# Mutating a nanobody against a NirD/YgiW/YdeI family protein

The target was a NirD/YgiW/YdeI family stress tolerance protein from *Prosthecochloris*.

Target sequence: MKKKIISSGIGIILLTWVVDVNAEYTGPVYTSSDISTVEVVKTMKDDVPVVLRGRVIGQLRDEHYLFHDSSGEIDIEIDRHVWLNVDDVDQDTFVTIYGEVEREKGSVSVEVYRIEVNASGKAGGSQ

Starting nanobody, numbered sequentially along the chain: DVQLQASGGGSVQAGGSLRLSCVASQNISSMLLLGWYRQVPGSQRERVALIIYGVIIYAGSVEGRFTISRDNAKNSIYLQMNNLKPEDSAVYYCRAYSSSVYWGQGTQVTVSS

All structures and binding effects here were predicted from computer models, not measured.

## Valine 101 to asparagine

Mutating valine 101 to asparagine, in the binder's CDR3 loop, seemed to enhance predicted affinity greatly. Both side chains only grazed the target's Asp47. A polar amide may suit that acidic neighbor better than valine does, but the contacts did not explain so large a gain. This variant became the parent sequence.

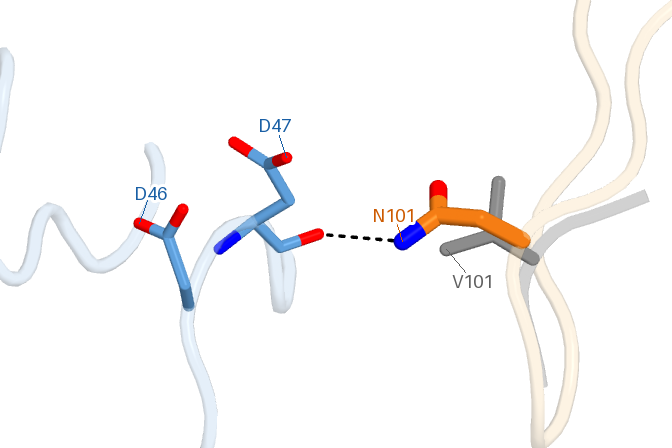
Valine 101 (gray) to asparagine (orange), with the target's Asp46 and Asp47 in blue. Each close-up shows one of several predicted models, with close polar atoms joined by dashes; only those that persist from model to model count as bonds in the text.

## Isoleucine 56 to aspartate

With isoleucine 56 changed to aspartate in CDR2, the binder's predicted association was on par with the parent sequence. Either residue hydrogen-bonded to the target's Arg114 through its own backbone, which probably made the side chain unimportant. Isoleucine stayed.

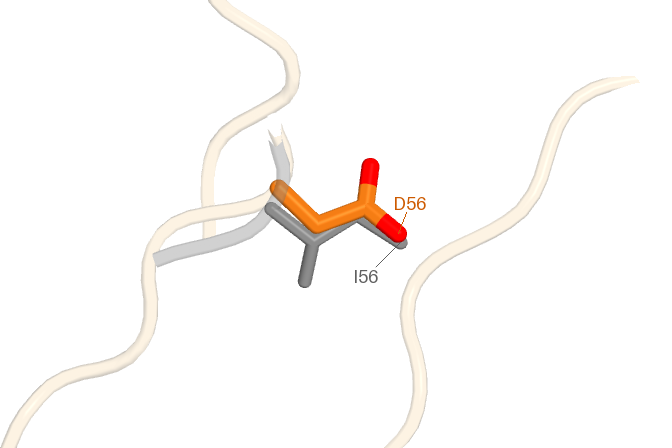
Isoleucine 56 to aspartate, with no target residue near enough to draw.

## Tyrosine 53 to proline

In simulations, the tyrosine 53 to proline variant bound far less favorably than the parent sequence. This CDR2 tyrosine had rested against the target's Asp34, Pro49, Val50 and Val51 and hydrogen-bonded to the Pro49 backbone. Proline gave no reliable pose, plausibly because it removed a broad ring and constrained the loop.

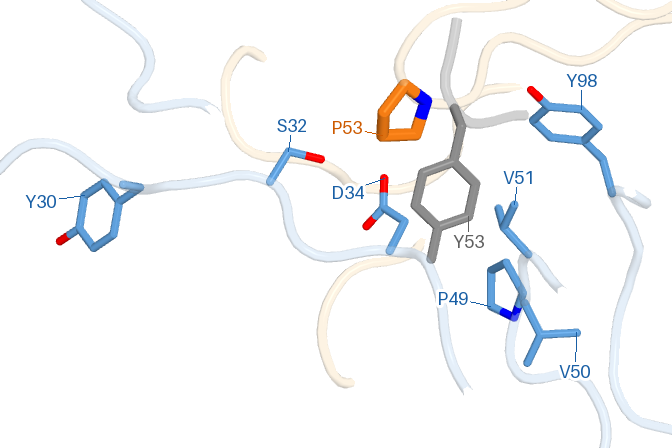
Tyrosine 53 to proline, with target residues including Asp34, Pro49, Val50 and Val51.

## Isoleucine 52 to tryptophan

Changing isoleucine 52 to tryptophan sharply weakened predicted binding. The CDR2 isoleucine had nestled against the target's Pro49 and Gly99, whereas the variant could not be placed with confidence. Tryptophan was probably too bulky for the space.

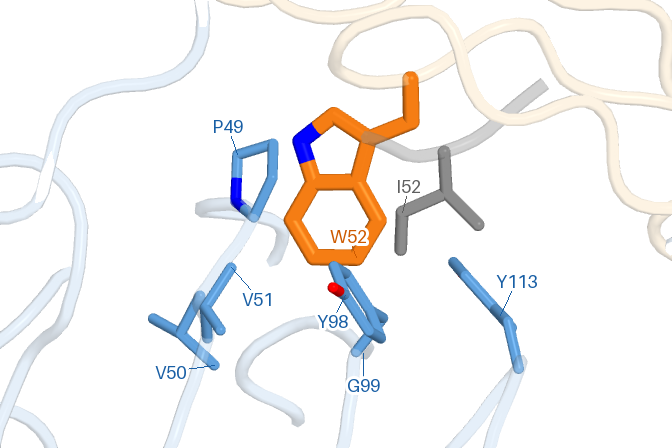
Isoleucine 52 to tryptophan, with target residues including Pro49, Gly99 and Tyr113.

## Tyrosine 97 to proline

Tyrosine 97 to proline in the binder's CDR3 was expected to lower affinity substantially. The tyrosine had lain against the target's Val48 and Pro49, and no dependable pose emerged with proline. Lost packing, a distorted backbone or both could have been responsible.

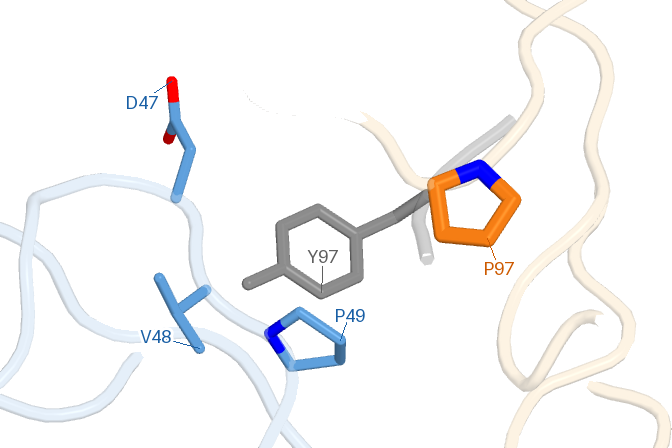
Tyrosine 97 to proline, beside the target's Asp47, Val48 and Pro49.

## Tyrosine 97 to leucine

With tyrosine 97 mutated to leucine, the binder was predicted to be a much looser partner. The model again found no convincing arrangement to replace the ring's contacts with the target's Val48 and Pro49. Leucine is hydrophobic and easier on the backbone than proline, so this suggested a need for the tyrosine side chain itself.

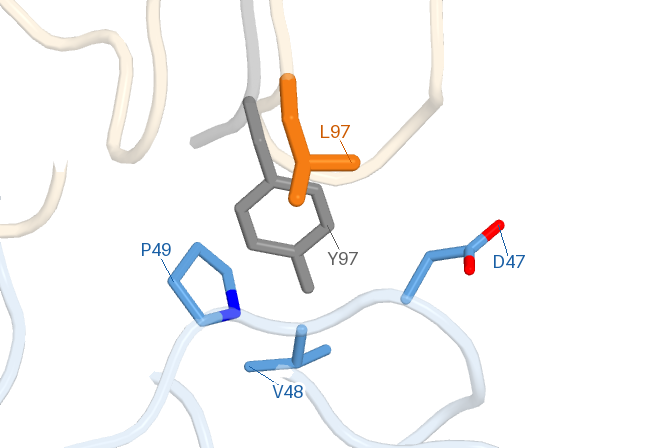
Tyrosine 97 to leucine, beside the target's Asp47, Val48 and Pro49.

## Tyrosine 53 to phenylalanine

Mutating tyrosine 53 to phenylalanine appeared to enhance computed affinity. The ring kept its contacts with the target's Asp34, Pro49, Val50 and Val51, lost the hydrogen bond to Pro49 and, relative to the parent sequence, added packing against Tyr98. This largely nonpolar patch apparently valued the ring more than the hydroxyl. Phe53 joined Asn101 in the parent sequence.

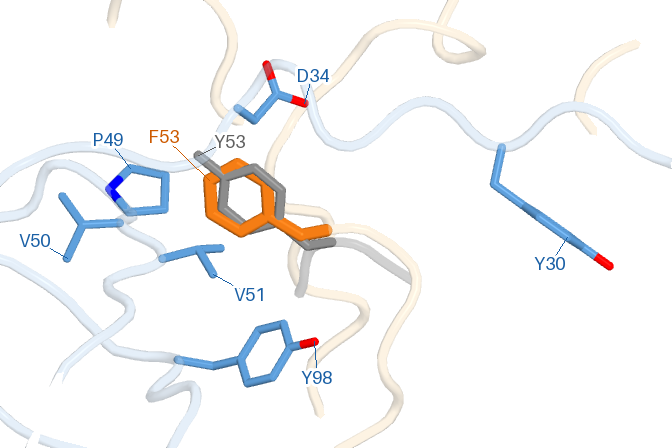
Tyrosine 53 to phenylalanine, with target residues including Asp34, Pro49, Val51 and Tyr98.

## Leucine 50 to aspartate

For the binder carrying leucine 50 to aspartate, modelled association was strongly disfavored relative to the parent sequence. This CDR2 leucine had leaned on the target's Tyr113, and the variant had no trustworthy pose. Burying a charge against an aromatic ring, near the target's acidic Glu100, was probably costly.

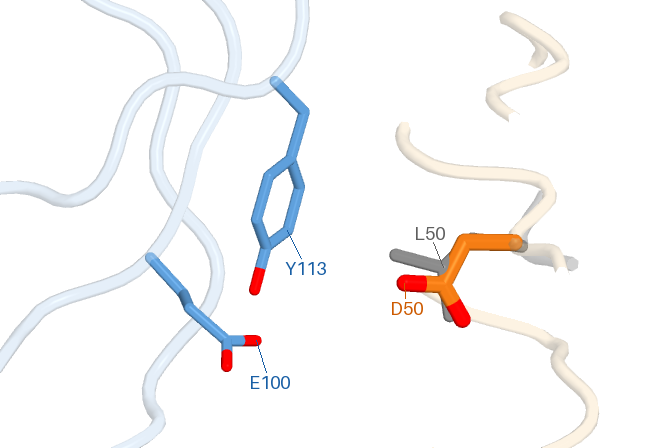
Leucine 50 to aspartate, near the target's Glu100 and Tyr113.

## Leucine 50 to tyrosine

In the simulated complex, the leucine 50 to tyrosine variant bound much less favorably than the parent sequence. Tyrosine still touched the target's Tyr113, but the binder's Asn101 lost a hydrogen bond to the target's Asp47 backbone that the parent model had shown. The larger ring may have fitted poorly, though the contacts left the cause uncertain.

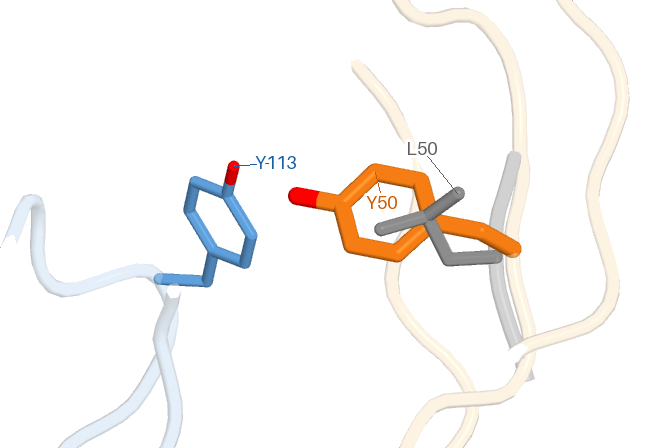
Leucine 50 to tyrosine beside the target's Tyr113, with the old binder laid onto the new pose.

## Isoleucine 57 to valine

Changing isoleucine 57 to valine in CDR2 improved predicted binding. Valine, one carbon smaller, kept the same contacts with the target's Tyr113 and Arg114, so the gain had no obvious source. The binder's Asn101 lost its hydrogen bond here too, suggesting that the bond was dispensable. Val57 was carried forward in the parent sequence.

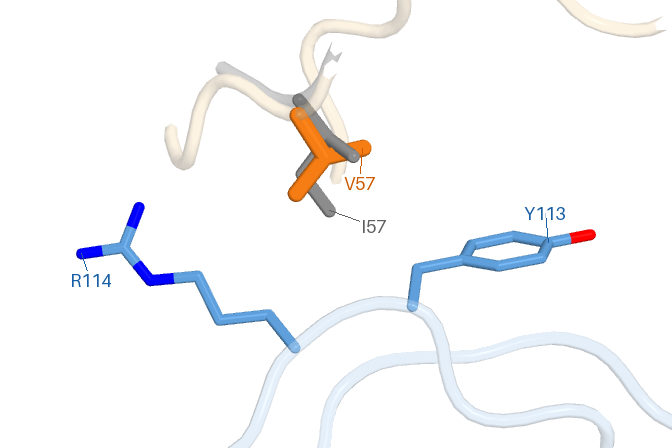
Isoleucine 57 to valine, beside the target's Tyr113 and Arg114.

## Serine 99 to glycine

Serine 99 to glycine in the binder's CDR3 was expected to leave affinity about intact. Neither residue made lasting contact with the target. The hydrogen bond from the binder's Asn101 to the target's Asp47 returned without evident benefit, and serine was retained.

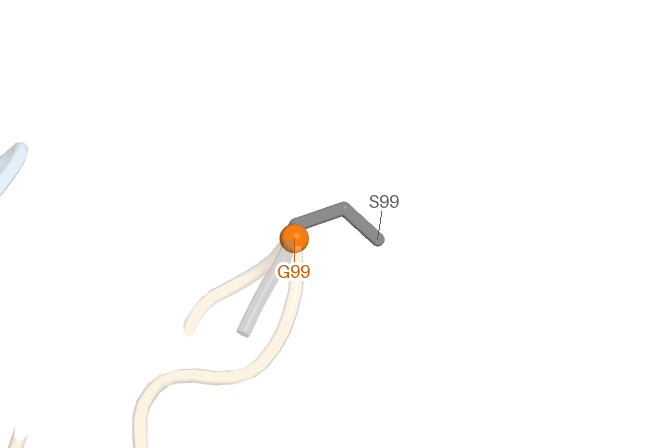
Serine 99 to glycine, with no target residue close enough to show.

## Arginine 95 to valine

Once arginine 95 was changed to valine, the model made the binder a far looser partner. This CDR3 arginine had formed a salt bridge with the target's Glu100 and a hydrogen bond to its Asp47 backbone, while valine held no steady contact.

Elsewhere, the binder's Tyr37 and Asn101 gained hydrogen bonds to those same target residues, respectively, and its Phe53 reached the target's Tyr30. These apparently could not replace a long, positive side chain at an acidic patch.

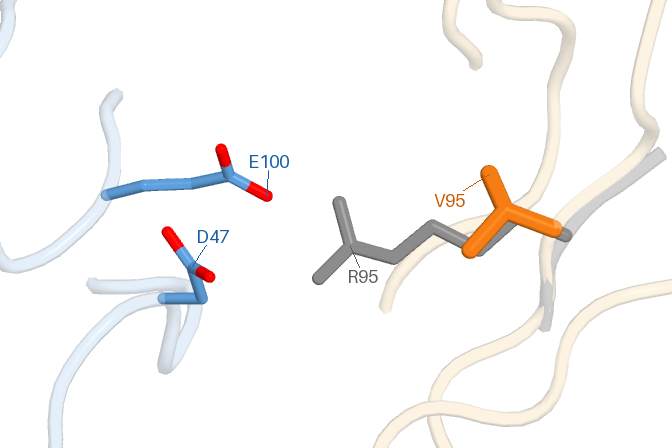
Arginine 95 to valine, with the target's Asp47 and Glu100.

## Serine 98 to leucine

Mutating serine 98 to leucine seemed to leave predicted affinity essentially unchanged. Neither side chain at this CDR3 position engaged the target consistently, so the added hydrophobic surface presumably went unused. The parent sequence kept serine.

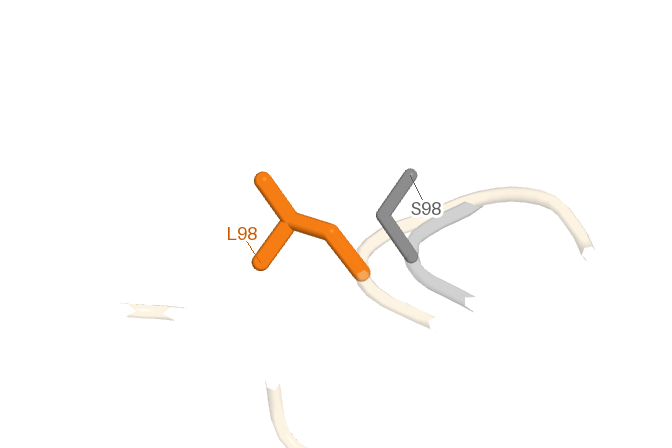
Serine 98 to leucine, with no target residue within drawing range.

## Tyrosine 97 to methionine

For the tyrosine 97 to methionine variant, computed association was heavily disfavored relative to the parent sequence. Methionine preserved contact with the target's Val48 and Pro49 and even reached Asp47. Taken with proline and leucine, this suggested that touching the patch was not enough, and that tyrosine's flat, rigid ring suited it better.

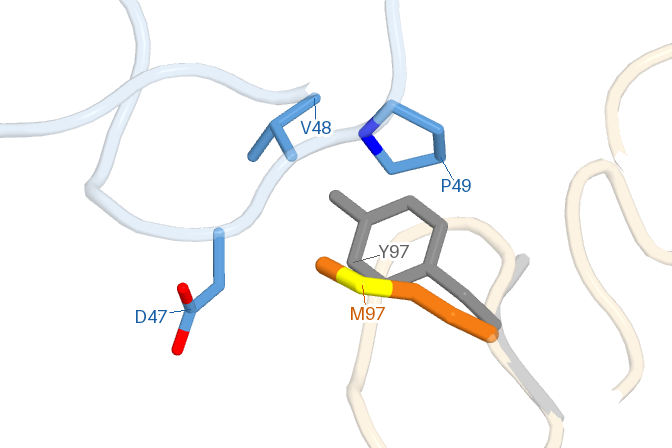
Tyrosine 97 to methionine, beside the target's Asp47, Val48 and Pro49.

## Asparagine 101 to aspartate

In simulations, the asparagine 101 to aspartate variant bound far less favorably than the parent sequence. The light touch on the target's Asp47 disappeared, plausibly through repulsion between negative charges.

The binder's Leu33 and Ile52 also lost contact with the target's Glu100 and Tyr113, respectively. New contacts from the binder's Tyr37 and Phe53 to the target's Glu100 and Tyr30 did not appear to compensate.

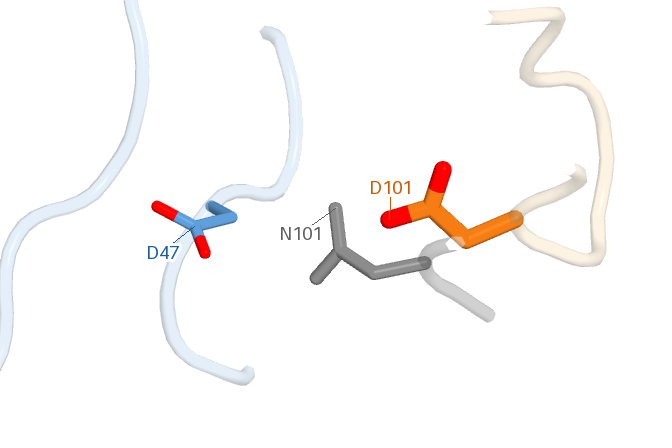
Asparagine 101 to aspartate, near the target's Asp47.

## Phenylalanine 53 to glycine

Changing phenylalanine 53 to glycine greatly weakened modelled binding. Packing against the target's Asp34, Pro49, Val50, Val51 and Tyr98 gave way to a backbone hydrogen bond with its Tyr30. The binder's Leu32, Leu33 and Ile52 also shifted their contacts, but nothing seemed to make up for the missing ring.

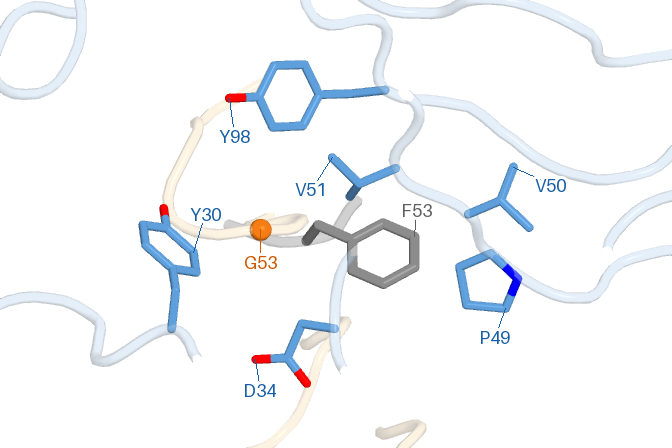
Phenylalanine 53 to glycine, with target residues including Tyr30, Pro49, Val51 and Tyr98.

## What the predictions favored

The best design combined valine 101 to asparagine, tyrosine 53 to phenylalanine and isoleucine 57 to valine. It was predicted to bind far better than the starting nanobody, with a confidently modelled interface.

Final sequence: DVQLQASGGGSVQAGGSLRLSCVASQNISSMLLLGWYRQVPGSQRERVALIIFGVIVYAGSVEGRFTISRDNAKNSIYLQMNNLKPEDSAVYYCRAYSSSNYWGQGTQVTVSS

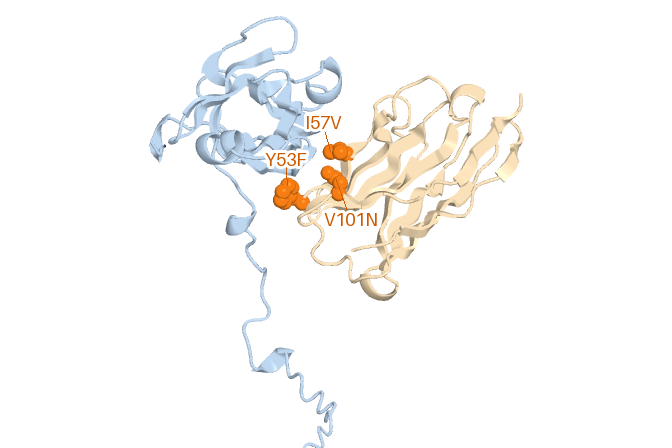
The final complex, with the target pale blue, the binder pale orange and the mutated side chains as orange spheres.

The predictions favored aromatic rings around the target's Pro49: phenylalanine at binder position 53 and tyrosine at 97. Against the target's Tyr113, they preferred modest aliphatic side chains, namely the binder's Leu50, Ile52 and Val57. Near the target's acidic Asp47 and Glu100, they favored a positive arginine at binder position 95 and a neutral, polar asparagine at 101.

Binder positions 56, 98 and 99 each tolerated the one mutation tried. The changes to avoid were removing the aromatic ring at 53 or 97, putting a bulky aromatic at 50 or 52, placing a negative charge at 50 or 101, and giving up Arg95.